Biochemist: Our target is an IreB family regulatory phosphoprotein from unclassified Lachnospiraceae: MASIDQTQFFKVEQERPLSASEILEIVYRANVEKGYDAVNQITGYLVSDDPTYITSHNDARKMVRRIERDEIIEELLLSYAKVKGWN

The starting binder is a nanobody: QVQLVQSGGGLVQAGGSLRLSCAASVRLSSLILVGWYRQAPGKQRELVADILSSGSINYADSGKGRFTISRDNAKNTVYLQMNRLKPEDTAVYYCHALLYDPDDDDAWGQGTQVTVSS

In silico complex, binder last:
């Protein structure tokens, strides 16, 4: 059995970091696919820190383990400011 | 254990095209993303492109406008179409997948050599 280069594994185990925008997109689409109001569900999670607001469909609930709520809120505020022309 | 089997690659003259394929042993919807890295001799491995389960695509600057990533969910396969190849695109290209469970190791393909001659 050919072994895999341990140096490559260690360098690559620092995974491609997911942005807040990418995590939100995955979570949003999973909620929509399950028939939930995605905005209400994500808002519920952000306010409560209760991950059960996020559907487990497509392992979307696991995605919130990859980012802090304040990082999500920051991304949302930055995006909103851009849309409104505040910056 | 997710297996990624690569195909495509080889020797091509500058200006030519190649298509790389990466077949996953699982449905692509069970992976956060699938993408391509490359590593030229003496350089660090760098992202080329990836596609999220949502369909969103990210391209690194080096191949932007020349490379196209796509997927065929029915075949559990992701493709990298590389056009207008340059000698600096010469590298080993690796397919990569990120899994939903953060405790699971990433999946990597075996690597395929792409050599662009001038």

How does it sit?

Structural biologist: Every structure here, like every gain, loss or tie, is computed rather than measured. Numbering runs sequentially along each chain, with no antibody scheme. In CDR1, Ile32 rests against the target's Leu18, Met63 and Arg66. In CDR2, Asp50 forms a salt bridge with target Arg16, while Leu52, Ser54 and Ser56 line the target helix carrying Glu22 and Glu25. CDR3 reaches from target Glu15 across to the helix bearing Lys62, Arg65 and Arg66.

Biochemist: That is our working design. What does Asp106Ala do in the first round?

Structural biologist: The predicted effect is neutral, so it is not kept. Asp106 lies against target Glu15, acid beside acid. Alanine removes that pairing and hardly reaches the glutamate. Binder Tyr37 and Leu47 pick up target Arg16 while Leu33 lets go of it, so gains and losses may cancel.

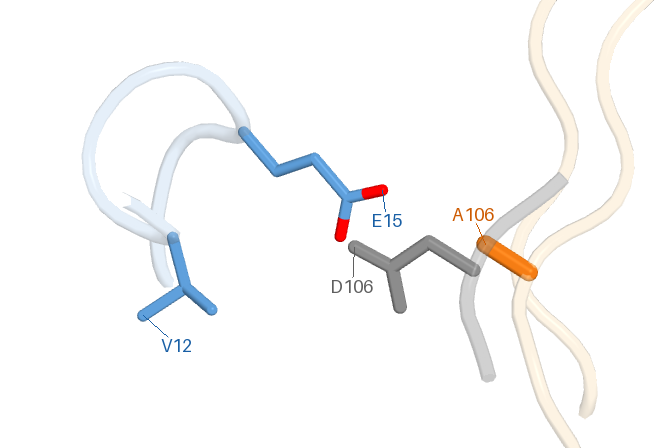
Asp106Ala near target Val12 and Glu15, with the old side chain gray, the new one orange and target residues blue. In every panel, a dashed line is a polar contact in that particular model; some don't hold up in repeat predictions, and the text doesn't count them.

Biochemist: And Asn58Thr + Asp106Glu?

Structural biologist: The pair is predicted to bind worse and is dropped. Binder Asn58 only grazes target Arg16, and glutamate at 106 preserves the negative charge that sits by target Glu15. Repulsion may contribute, but the variant has no reliable placement, and neither change can be singled out.

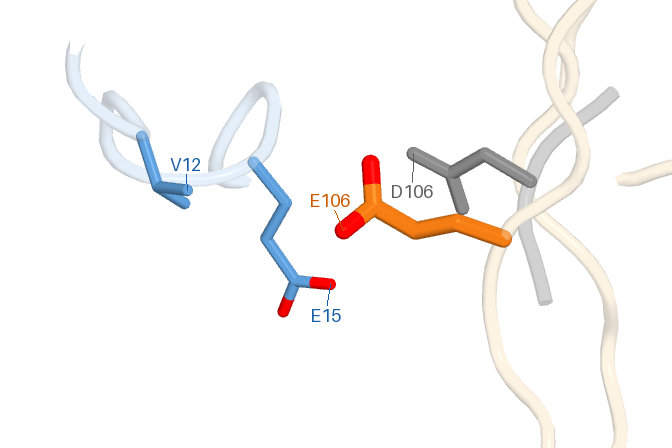
Asp106Glu near target Val12 and Glu15.

Biochemist: What about Ile32Ala?

Structural biologist: It is predicted to boost binding and enters the working design. Isoleucine touches target Leu18, Met63 and Arg66; alanine keeps only Met63. However, binder Tyr100 gains contact with target Asn58 and Ala60, plus a backbone hydrogen bond to Arg66. A smaller side chain may let CDR3 settle closer.

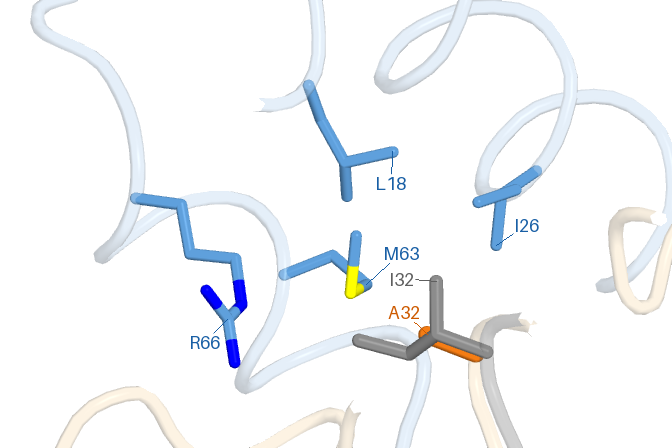
Ile32Ala among target Leu18, Ile26, Met63 and Arg66.

Biochemist: How does Tyr100Glu fare?

Structural biologist: It is far inferior by the score, so tyrosine stays. The ring lies against target Ile26, Asn58, Asp59, Ala60 and Met63, whereas the variant cannot be placed with confidence. A carboxylate probably suits neither the nonpolar side chains nor the acidic Asp59.

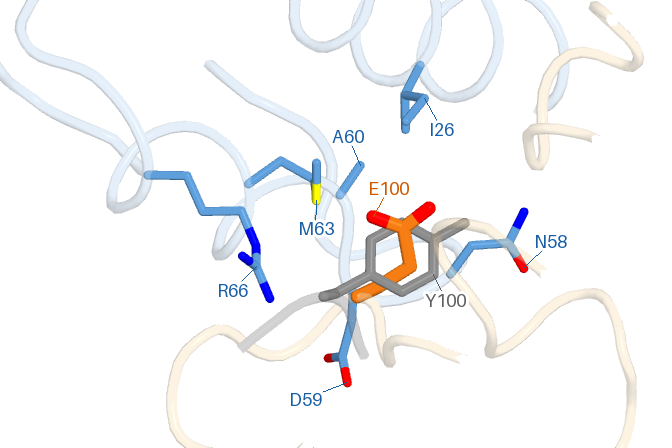
Tyr100Glu overlaid on the earlier pose, with target Ile26, Asp59, Met63 and Arg66.

Biochemist: What comes of Ser54Ile?

Structural biologist: The predicted effect is negative, and serine remains. Its hydroxyl hydrogen-bonds to target Glu25. Isoleucine trades contact with target Arg29 for Ile26 but cannot make that bond, and binder Ser56 loses its own bond to Glu25. The glutamate seems to prefer small polar partners.

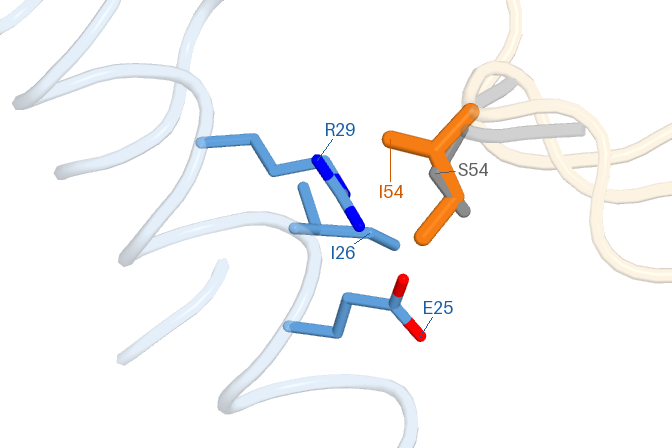
Ser54Ile with target Glu25, Ile26 and Arg29, the old binder overlaid on the new pose.

Biochemist: The next round is Leu52Ala + Leu98Ile.

Structural biologist: That is predicted to bind far worse and is set aside. Leu52 meets target Glu22, and Leu98 meets target Leu18 and Arg66. Shortening one and moving the other's branch point could loosen both patches, but no dependable pose emerges to show which matters.

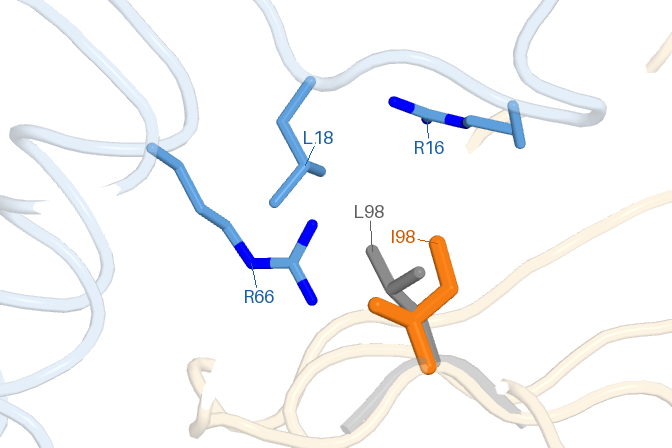
Leu98Ile overlaid on the earlier pose, with target Arg16, Leu18 and Arg66.

Biochemist: And Leu98Met + Asp106Ala?

Structural biologist: This pair is superior by the score, and both changes carry forward. Methionine keeps leucine's partners, target Leu18 and Arg66, while position 106 has little contact before or after. Binder Tyr37 gains a hydrogen bond to the backbone of target Arg16, and binder His96 meets target Glu15, although Leu33 leaves target Arg16 and Tyr100 leaves target Ala60. Flexible methionine may ease the fit. Asp106Ala alone is neutral in the starting design, but the background now differs, so the credit goes to the pair.

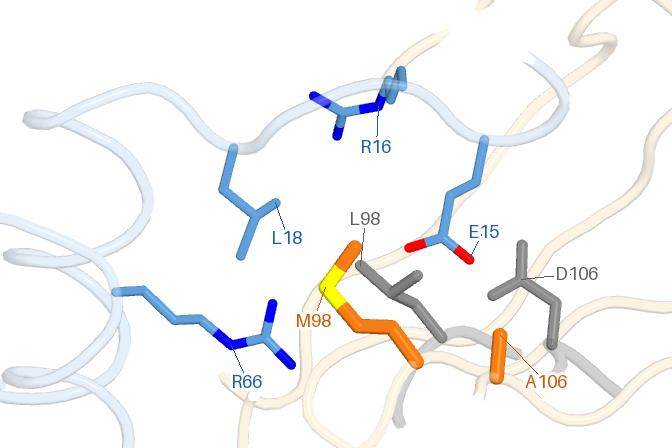
Leu98Met + Asp106Ala with target Glu15, Arg16, Leu18 and Arg66.

Biochemist: What does Ser29Asn do?

Structural biologist: Predicted binding is essentially unchanged, and the working design stands. Serine brushes target Asn58; asparagine brushes both that residue and target Glu33. Binder Tyr100 regains target Ala60, but these contacts seem too light to matter.

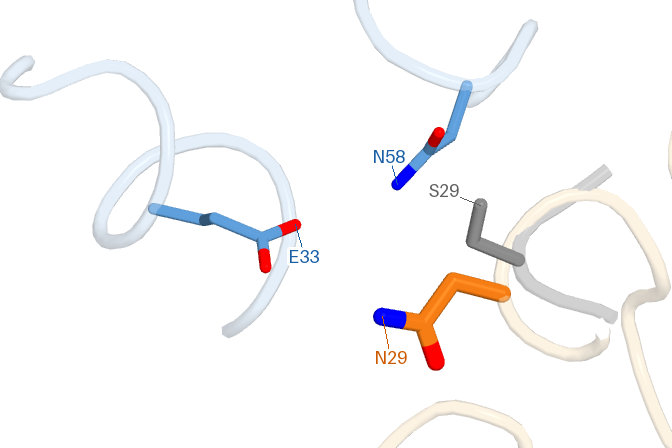
Ser29Asn near target Glu33 and Asn58.

Biochemist: How about Ser53Ile + Asp103Thr?

Structural biologist: Together they are predicted to diminish binding, so neither is kept. Isoleucine presses on target Ile26, which serine scarcely reaches, but binder Tyr100 loses that same partner. Threonine also gives up Asp103's salt bridge to target Arg65. The new packing may not repay those losses.

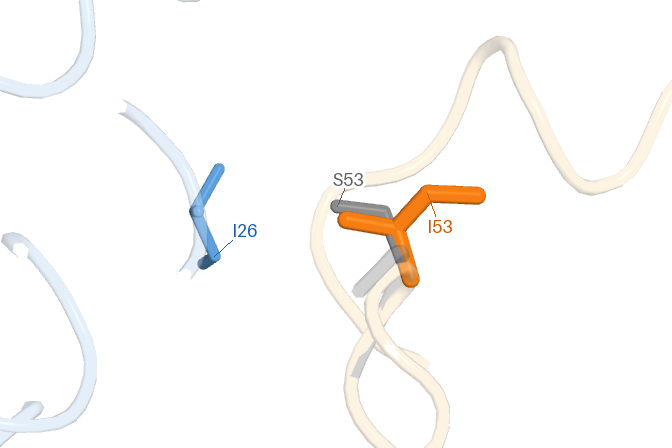
Ser53Ile beside target Ile26.

Biochemist: And Met98Tyr?

Structural biologist: It is inferior by the score, so methionine stays. Tyrosine keeps target Leu18, adds Glu15 and hydrogen-bonds to the backbone of Arg16, but loses Arg66. Binder Trp108 also engages target Glu15. The added contacts do not explain the decline; perhaps packing against Arg66 matters more.

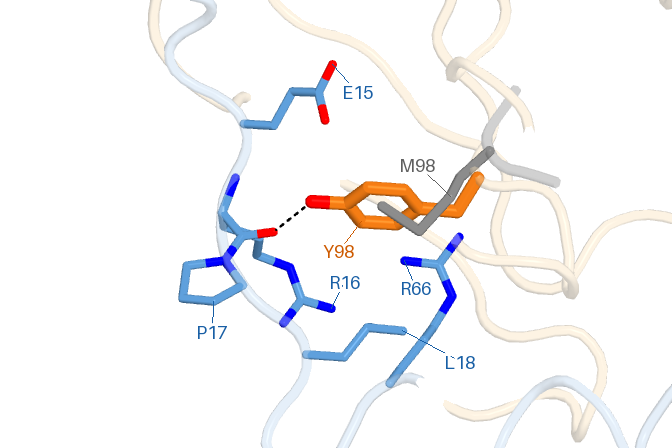
Met98Tyr with target Glu15, Arg16, Pro17, Leu18 and Arg66.

Biochemist: What happens with Leu99Phe?

Structural biologist: It is predicted to bind about equally and is not adopted. Both residues hydrogen-bond to target Arg66 through the backbone, which probably explains why the aromatic ring adds nothing.

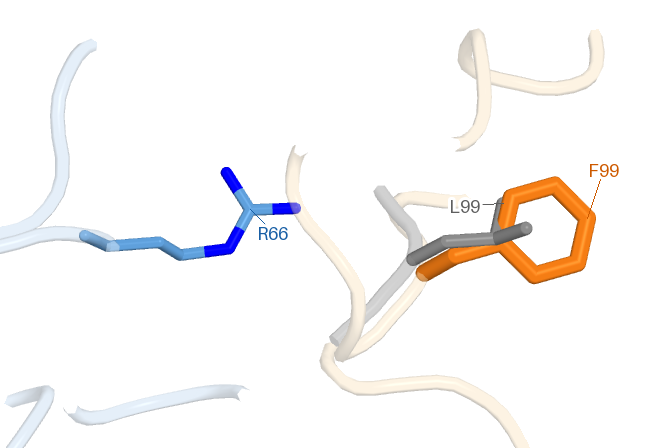
Leu99Phe beside target Arg66.

Biochemist: This round brings Asp50Ser + Pro102Leu.

Structural biologist: The predicted effect is strongly negative, and both are discarded. Serine cannot replace Asp50's salt bridge to target Arg16, and leucine removes the proline ring lying against target Arg65 and Arg66. Either loss could be costly, but the variant's placement is too uncertain to say more.

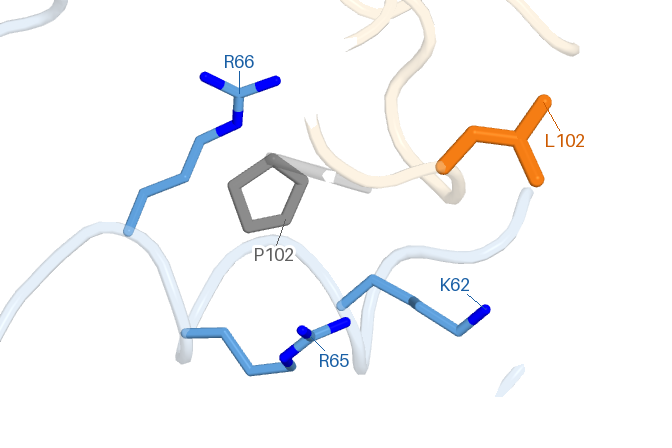
Pro102Leu overlaid on the earlier pose, with target Lys62, Arg65 and Arg66.

Biochemist: And Pro102Trp by itself?

Structural biologist: It is predicted to bind far worse, so proline remains. No trustworthy pose shows where tryptophan goes. Proline is compact and restricts the backbone, so it may shape CDR3 against target Arg65 and Arg66 in a way that bulkier residues cannot.

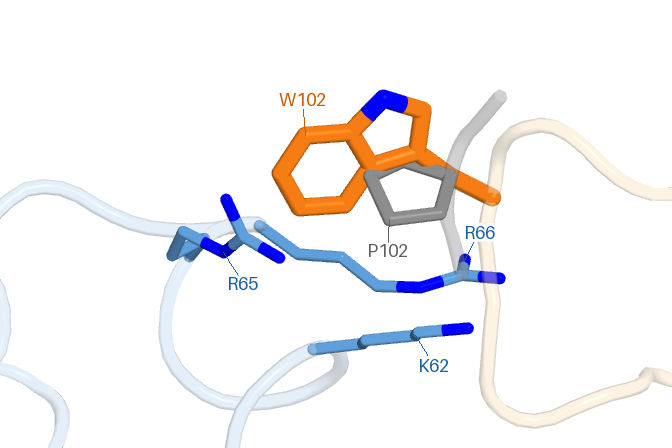
Pro102Trp with target Lys62, Arg65 and Arg66.

Biochemist: What about Leu52Asn?

Structural biologist: It is predicted to diminish binding and is left out. Leucine rests on target Glu22. Asparagine instead hydrogen-bonds to target Glu25, while binder Ser54 loses its bond there. Packing is apparently sacrificed merely to swap hydrogen-bond donors.

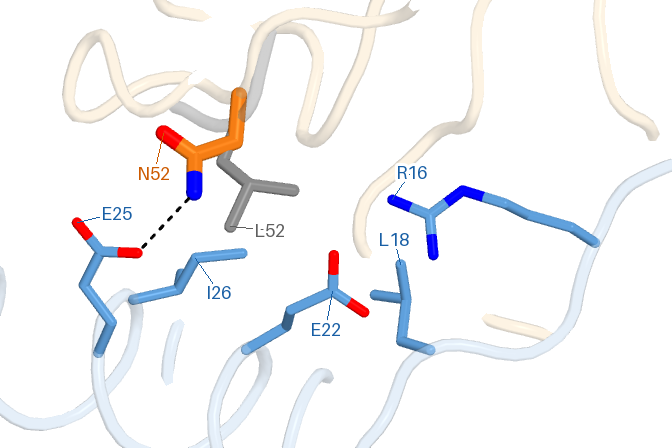
Leu52Asn near target Glu22, Glu25 and Ile26.

Biochemist: How does Leu33Ile + Leu99Ile compare?

Structural biologist: It is inferior by the score, and both leucines stay. Position 33 goes from skimming target Arg16 and Leu18 to resting on Leu18, and position 99 keeps its backbone bond to target Arg66. These contacts do not account for the result.

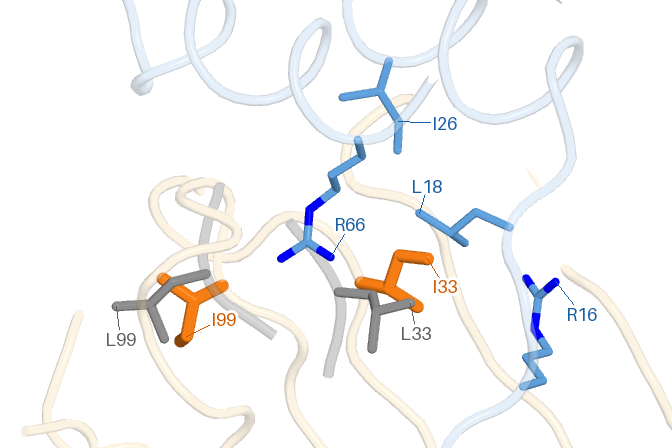
Leu33Ile + Leu99Ile with target Arg16, Leu18, Ile26 and Arg66.

Biochemist: And Tyr100Pro?

Structural biologist: It is predicted to bind better and joins the working design. Proline gives up target Ile26 and Asn58 but retains Asp59, Met63 and the backbone bond to Arg66. Binder Ser29 gains a backbone hydrogen bond to target Asn58, and the binder's own Asn58 settles against target Arg16. Proline may stiffen the loop while offering an uncharged surface, which glutamate cannot.

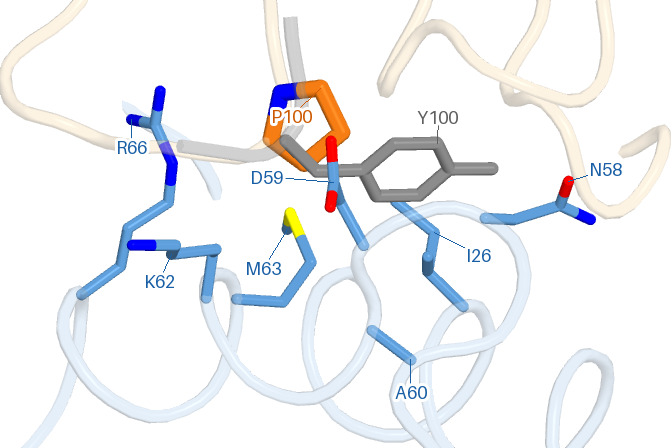
Tyr100Pro with target Ile26, Asn58, Asp59, Met63 and Arg66.

Biochemist: Which design comes out best overall?

Structural biologist: Ile32Ala + Leu98Met + Tyr100Pro + Asp106Ala is predicted to bind far better than the start, with moderate confidence in the modelled interface. Its sequence is: QVQLVQSGGGLVQAGGSLRLSCAASVRLSSLALVGWYRQAPGKQRELVADILSSGSINYADSGKGRFTISRDNAKNTVYLQMNRLKPEDTAVYYCHAMLPDPDDDAAWGQGTQVTVSS

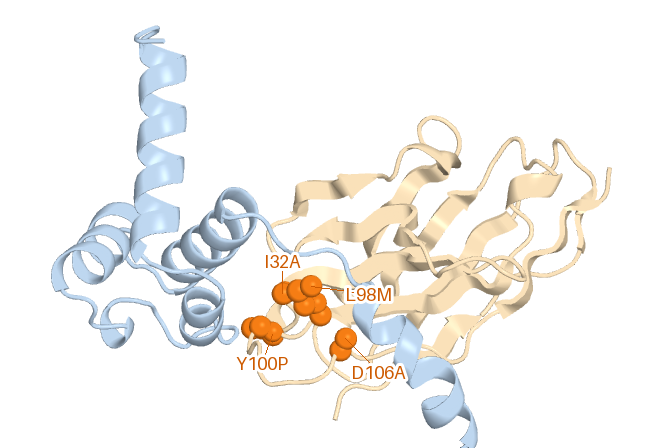
The final complex, with the target pale blue, the binder pale orange and the side chains that differ from the start as orange spheres.

Biochemist: So what does this target want from a binder?

Structural biologist: Against target Met63, the predictions favor compact, uncharged residues: alanine at binder position 32 and proline at 100. They favor flexible methionine at 98 against target Leu18 and Arg66, in combination with alanine at 106. Along the basic helix they favor keeping Pro102, flanked by Asp101 and Asp103, whose charges complement target Lys62 and Arg65. Position 99 contributes through its backbone and tolerates phenylalanine.

In CDR2, the favored design keeps acidic Asp50 for target Arg16, nonpolar Leu52 against target Glu22 and Ile26, and small hydroxyls at 54 and 56 for target Glu25. The case for Asp50 and Asp103 rests on paired changes, and that for Ser56 and Asp101 on contacts alone. The predictions argue against glutamate at 100, large aromatics at 98 or 102, asparagine at 52 and isoleucine at 54. Overall, they favor a close fit of the loops over simply adding contacts.